Interviewer: An exposed valine sits on a strand of the target, a bacterial SCP orthologue domain-containing protein from Actinomycetota, and a 63-residue minibinder lies against it.

The target sequence is MPARRRTDPEAGREALARWKADPASSGRTTTATAVRATLEELAERAPGHSVEVRVAPHGVVQCVEGPRHTRGTPPNVVETDAATWLSLAIGDLSWDDAVSAGRVRASGSRADLSALLPIVPASSLSSTL

The starting binder is DDYYESRRNYRRYSRRLRRAIRRDPNPSLEFFYNWYRFFRSRGFEFPEFAKDYTDRRYGIYFI

Structure prediction before any mutation:
Amino acid sequence: MPARRRTDPEAGREALARWKADPASSGRTTTATAVRATLEELAERAPGHSVEVRVAPHGVVQCVEGPRHTRGTPPNVVETDAATWLSLAIGDLSWDDAVSAGRVRASGSRADLSALLPIVPASSLSSTL
Amino acid sequence: DDYYESRRNYRRYSRRLRRAIRRDPNPSLEFFYNWYRFFRSRGFEFPEFAKDYTDRRYGIYFI
């Protein structure tokens, strides 16, 4: 069964807009809300369990259809921090740049989220405000 | 293979996880990643009590 959404989509968009306006001054709650909402949106758009996305410390999700992780086979894993993830999610940072800069650690042949990004384009946040 | 068998398995696995948490006074994050993968690979949601536990203890919400 798909994961139940915990984050209200409107609250998620508000938190994301607040974060983009001033990332350095965003508190832990705003950042966590934005991260969790964008991860939930990712999983809704690309449901599956072949890729695990970890955004420390705030959240973990599985997404993308494909061969499921079986005993003895590690999953495809994307690890990054909140600022990098949110920048990717709004399209201010490209996937290739993030990987090249070492800001994302992607392991496994399917750990490439470029086709799914951005999740909430920055232009859509301006119109929301 | 049906609704009732699936629910029985979910309850059984959830009880196992709850018991394992109670037995370990200091469970590792790897412990939770392994159980998360276990539930998700079988099409189950990670149990709410475990999501709440990891959120409170580690600040990590497993979706």

How do they meet?

Designer: That valine is the target's V60. The binder's second helix covers it, the third helix offers acidic side chains to target R6 and R36, and the tail pairs with the strand's backbone. All structures and binding outcomes here are computed predictions, not measurements. Each candidate is compared with the template, the best design so far.

Interviewer: True or false: the replacement R37P, in the second helix, weakens predicted binding.

Designer: False; it barely shifts. The arginine forms a salt bridge with target E52 but also lies near the like-charged R54. Proline gives up both and rests against target H69 and P74, so the salt bridge appears dispensable.

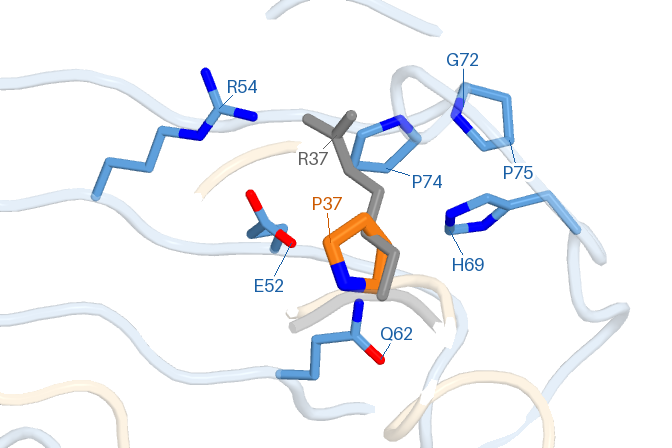
R37P beside target E52, R54, H69 and P74, with the old side chain gray, the new one orange and target residues blue. The close-ups each come from a single predicted structure, whose polar contacts are dashed; the discussion ignores those that don't recur across predictions.

Interviewer: Is Y33Q, a turn earlier, predicted to be favourable or unfavourable?

Designer: Neither; it looks neutral. The tyrosine lies against target R54 and V60, while glutamine only grazes E52 and R54. That ring packing seems to contribute little.

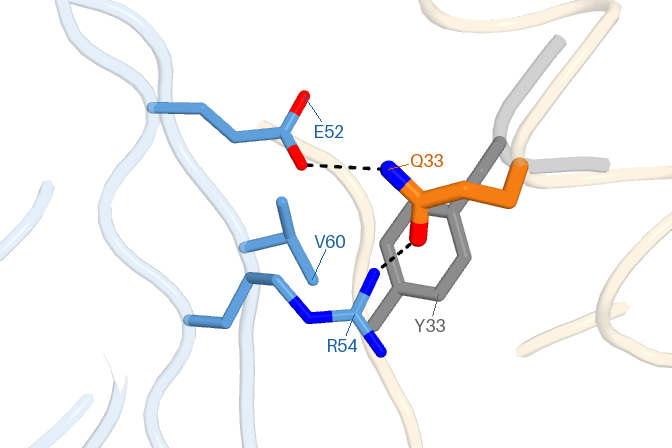
Y33Q with target E52, R54 and V60.

Interviewer: Is the predicted effect of R37M+S41T positive, negative or null?

Designer: Negative. In the template, binder R37 pairs with target E52, and the backbone of binder S41 hydrogen-bonds to target R68. The candidate has no reliable placement, so contacts cannot explain the loss.

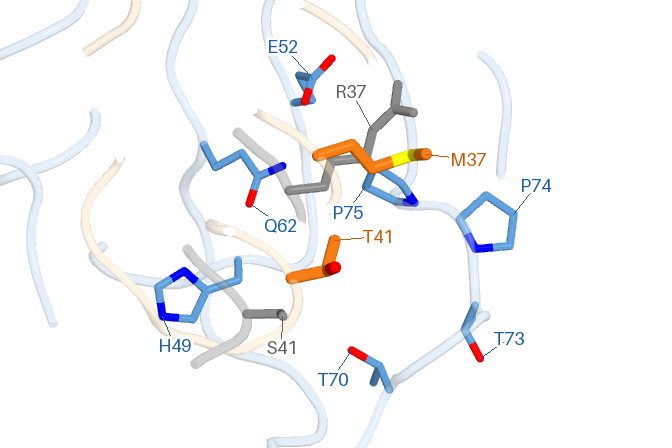
R37M+S41T near target H49, E52 and P74.

Interviewer: How do you evaluate R37Y+Y61D+F62W?

Designer: Predicted affinity decreases, and again the pose is uncertain. In the template's tail, Y61 lies against target R6 and R36, and F62 against target V60. Aspartate removes a broad ring surface, but no single replacement can be blamed.

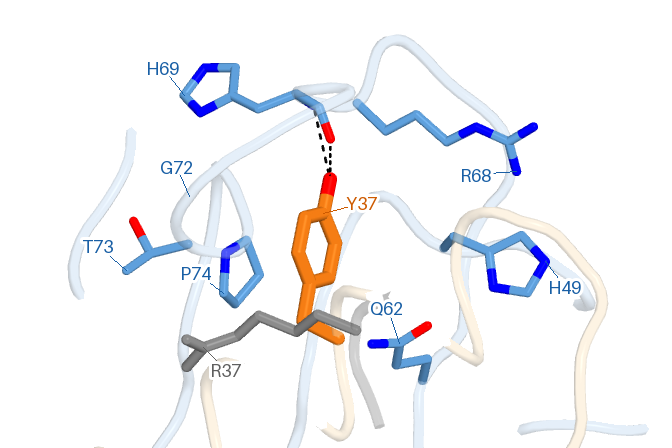
R37Y near target Q62, H69 and P74.

Interviewer: Suppose I say I60F, in the tail, would impair recognition. True?

Designer: Not true; predicted recognition improves. Isoleucine touches target P57 and G59. Phenylalanine loses a backbone hydrogen bond to P57 but spreads across P57, H58, G59 and V60, and a flat ring plausibly suits the surface that glycine leaves open. Binder R40 also gains hydrogen bonds to target Q62 and the G48 backbone. This becomes the template.

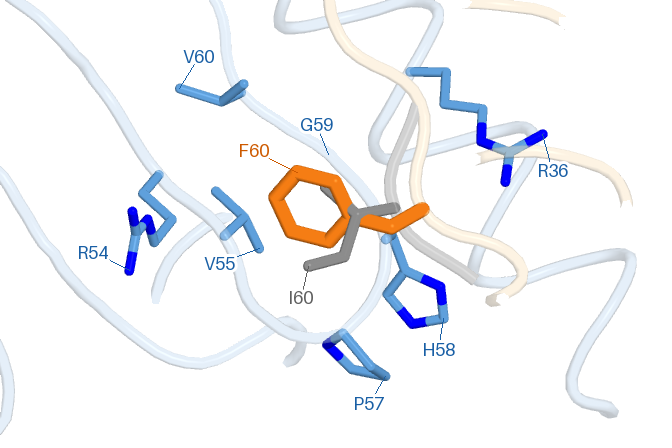
I60F with target P57, H58, G59 and V60.

Interviewer: Does R37K+F62M compromise recognition?

Designer: Yes, severely, in the prediction. The binder shifts, and lysine pairs with target E79 in place of E52. Methionine only brushes target V60, where phenylalanine sat firmly, and binder Y36 leaves target Q62. Keeping the charge is not enough to hold this candidate in place.

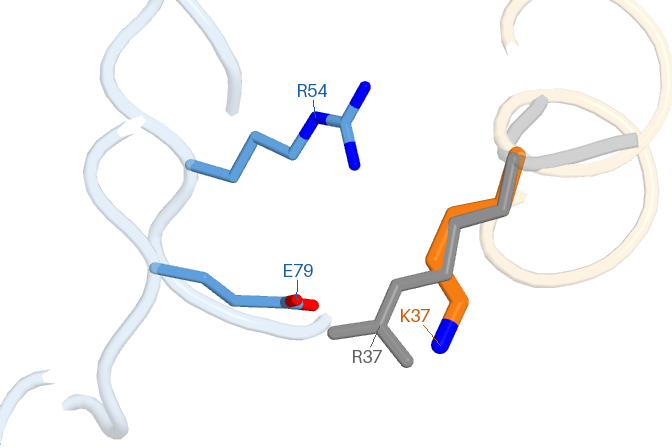
R37K with target R54 and E79, the old binder overlaid on the new pose.

Interviewer: True or false: F44Y+D55L+F60I makes a weaker binder.

Designer: True, it is predicted to be much weaker. Position 44 has no lasting target contact either way. Leucine gives up the aspartate's salt bridges to target R6 and R36, while isoleucine loses the ring's contact with target H58 and V60. Undoing the earlier gain is a likely contributor.

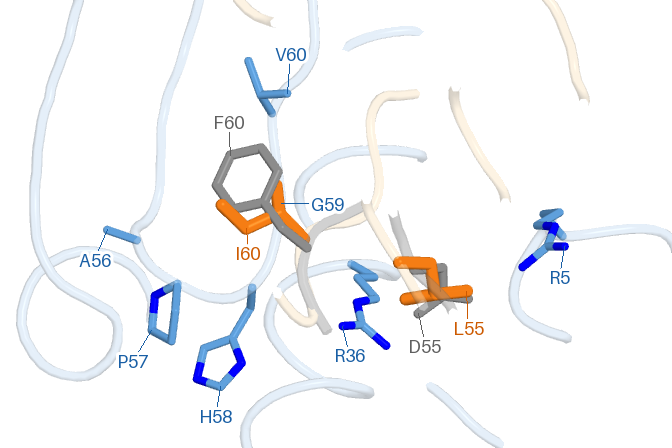
F60I and D55L with target R36, P57, H58 and V60.

Interviewer: Is Y36T+R37L+Y61W favourable or unfavourable?

Designer: Unfavourable in the prediction, and the binder moves. Threonine keeps target V60 but loses Q62, and leucine trades target E52 for R54 and V60. Tryptophan lies against target R5 and R36 without the tyrosine's backbone pairing to H58 and V60. Losing that pairing may matter, though the effects are entangled.

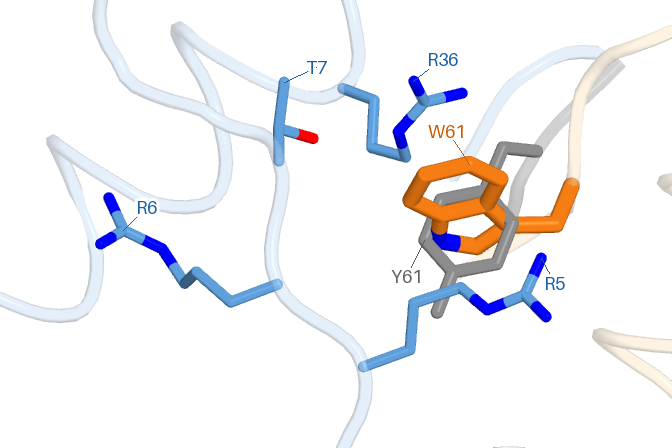
Y61W with target R5, R6 and R36, the old binder overlaid on the new pose.

Interviewer: Is Y36F+D55E+F60I positive, negative or null for predicted affinity?

Designer: Strongly negative. Phenylalanine 36 stays against target V60 and Q62 but loses the hydrogen bond to the Q62 backbone. Glutamate keeps the salt bridge to target R36 and drops R6. Isoleucine again covers less of the target than the ring does.

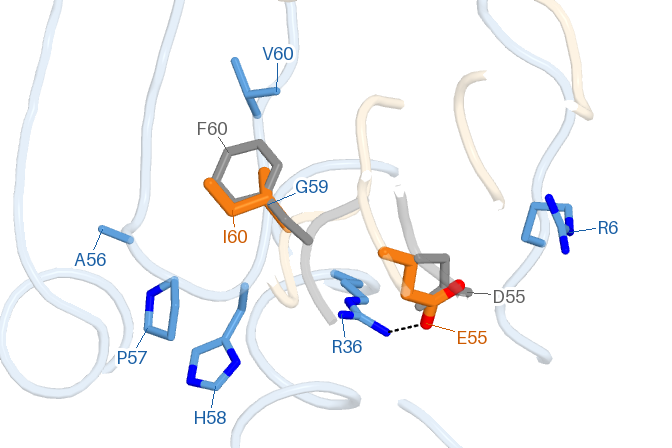
F60I and D55E with target R6, R36, P57 and G59.

Interviewer: Evaluate F60Y.

Designer: It has no discernible effect on predicted affinity. Tyrosine covers the same stretch, target P57 to V60, and adds a hydrogen bond to the G59 backbone. The ring seems to be what counts, so the template keeps F60.

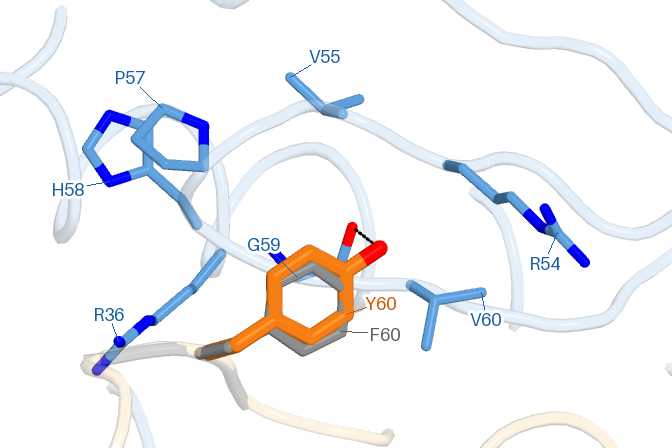
F60Y with target P57, H58, G59 and V60.

Interviewer: N9D+F60L would impair recognition. True?

Designer: Not true; predicted recognition stays steady. Position 9, in the first helix, makes no stable target contact. Leucine keeps target G59 and V60 but lets go of P57 and H58, while binder F38 picks up target R71. That might compensate, but the candidate is not kept.

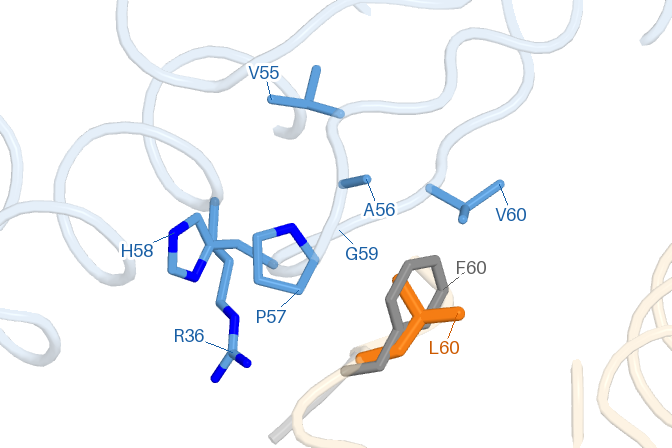
F60L with target P57, H58, G59 and V60.

Interviewer: Does E45N+D55L compromise recognition?

Designer: No, predicted recognition improves. The loop glutamate hardly reaches target A3 and R4, whereas asparagine hydrogen-bonds to the backbone of M1 and P2, as a short amide readily can. Leucine swaps its predecessor's salt bridges for packing against target R6. Binder K51 also meets R6, and binder Y61 hydrogen-bonds to target E40. The credit belongs to the pair, and both enter the template.

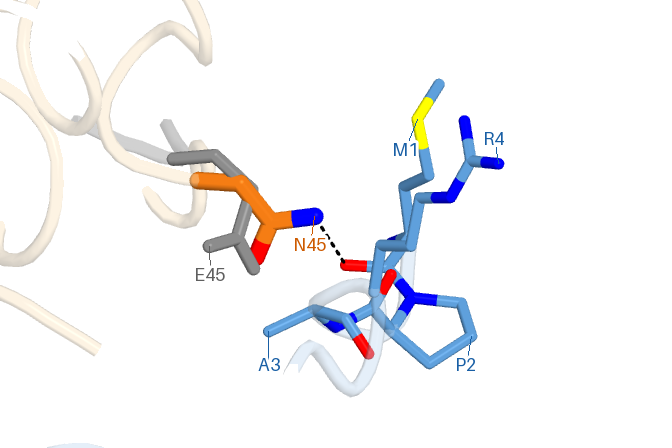
E45N with target M1, P2, A3 and R4.

Interviewer: True or false: E48Q+F60L+I63R weakens binding.

Designer: True, predicted binding is far weaker. Glutamine loses the salt bridge and backbone hydrogen bond to target R6, and leucine replaces the ring, though it touches the same residues. The terminal arginine leaves target L39 and forms salt bridges with E40 and E44, which do not rescue the candidate.

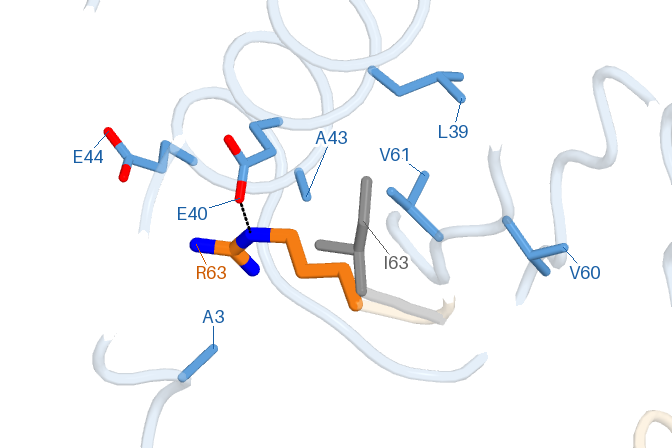
I63R with target L39, E40, E44 and V61.

Interviewer: Is F60I alone favourable or unfavourable?

Designer: Highly unfavourable in the prediction. Contact shrinks to target P57 and G59, and binder N45 loses its hold on the target's N-terminus. This replacement could by itself account for much of the loss in the earlier candidates containing it.

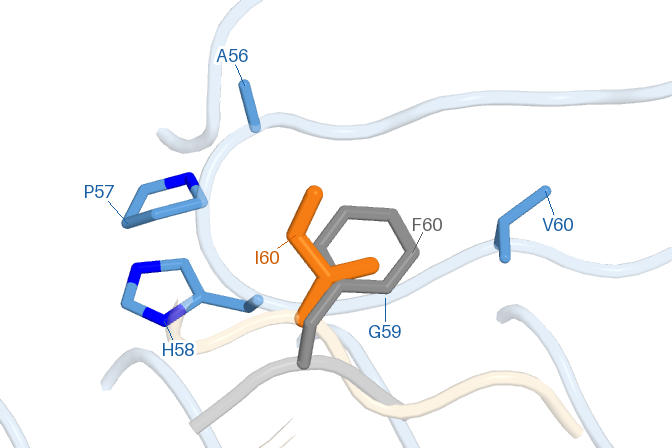
F60I with target P57, H58, G59 and V60.

Interviewer: Is the predicted effect of I63A positive, negative or null?

Designer: Null. Alanine gives up contact with target L39 and E40 but still touches V61 and keeps the backbone hydrogen bond to V60. Side-chain bulk seems optional here.

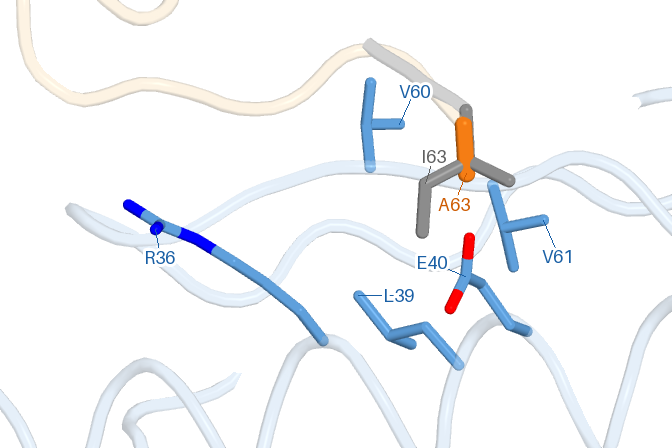
I63A with target L39, E40, V60 and V61.

Interviewer: How do you evaluate Y61F?

Designer: Predicted affinity is essentially unchanged. The hydrogen bond to target E40 goes, and the ring moves from R6 and E40 toward V35, staying against R36. Backbone pairing with target H58 and V60 survives, suggesting that the hydroxyl is expendable.

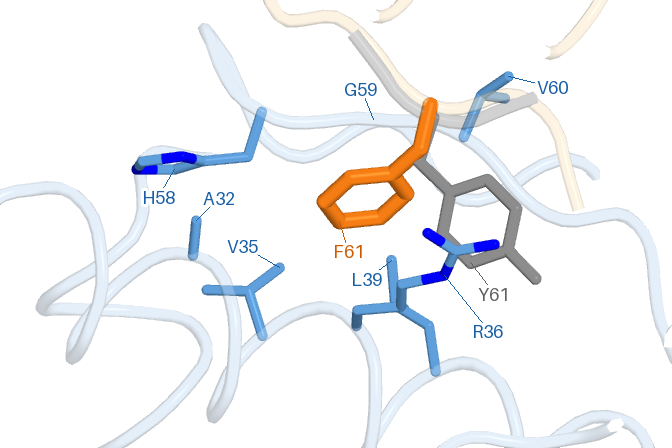
Y61F with target V35, R36, H58 and V60.

Interviewer: R40Y+G59W+F60V would impair recognition. True?

Designer: True, the prediction is poorer. Tyrosine 40 stays by target Q62 but loses a backbone hydrogen bond to H49. Tryptophan adds contact with target R28, A32, P57 and H58, while valine touches only G59. A ring next door apparently cannot make up for the other changes.

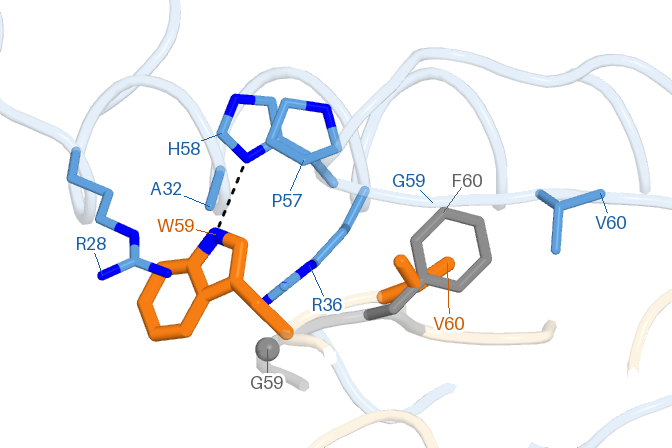
G59W and F60V with target R28, A32, P57, H58 and G59.

Interviewer: Does F60L alone compromise recognition?

Designer: Yes, predicted recognition suffers. Leucine makes a backbone hydrogen bond to target P57 but packs only against G59, and binder N45 loses its hydrogen bonds. Leucine was tolerated alongside N9D on the previous template, so its cost seems to depend on context.

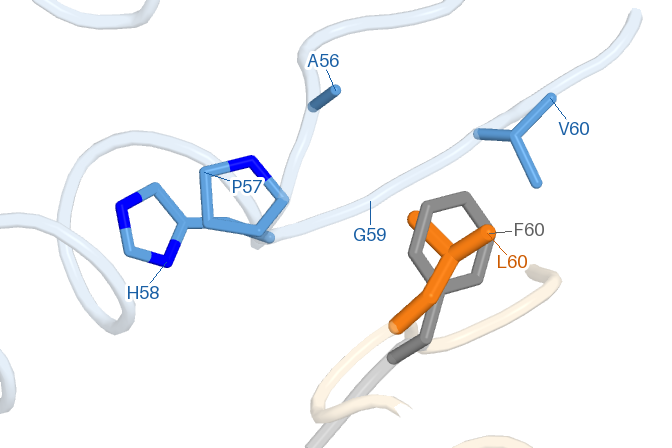
F60L with target P57, H58, G59 and V60.

Interviewer: True or false: Y10F+R37L+I63V makes a weaker binder.

Designer: False, it is predicted to be stronger. Position 10 stays away from the interface. Leucine 37 rests against target G72, giving up the E52 salt bridge and the like-charge approach to R54, and binder Y33 now hydrogen-bonds to both. Valine keeps the isoleucine's contacts and adds packing against target V60. No replacement is isolated, and all three enter the template.

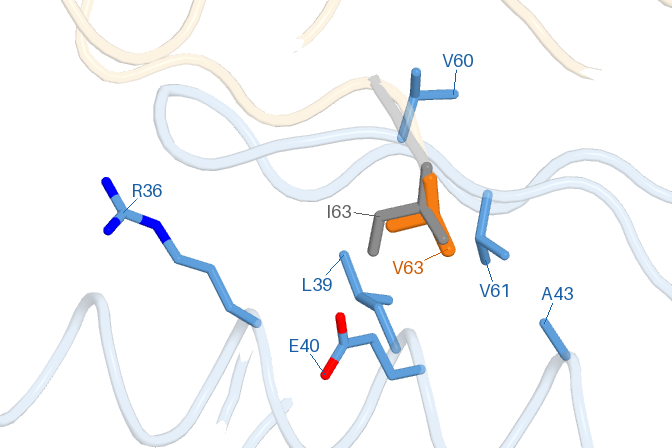
I63V with target L39, E40, V60 and V61.

Interviewer: Which design comes out best overall?

Designer: That one, carrying Y10F+R37L+E45N+D55L+I60F+I63V. It has a confidently modelled interface and is predicted to bind far better than the start.

Its sequence is DDYYESRRNFRRYSRRLRRAIRRDPNPSLEFFYNWYLFFRSRGFNFPEFAKDYTLRRYGFYFV

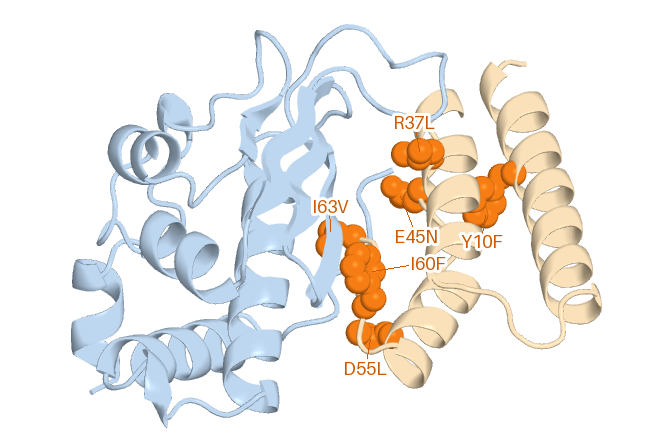
The final complex, with the target pale blue, the binder pale orange and side chains that differ from the start as orange spheres.

Interviewer: What does this target want from a binder?

Designer: Most clearly, the predictions favour phenylalanine or tyrosine at binder position 60, lying across target P57 to V60. They favour a tail paired with that strand through positions 61 and 63, with tyrosine or phenylalanine at 61 and a hydrophobic residue, even a small one, at 63.

The best design also keeps aromatic Y36 and F62 against target V60, R40 by target Q62, and acidic E48 and D52 by target R6, though none is tested alone. N45 at the target's N-terminus and L55 by target R36 are favoured as a pair. Position 37 needs no charge.

The predictions argue against isoleucine at 60, and less firmly against leucine or valine there. They also disfavour combinations that disturb the tail's backbone pairing or strip away the E48 salt bridge, and they give no reason to trade the aromatic packing for extra salt bridges.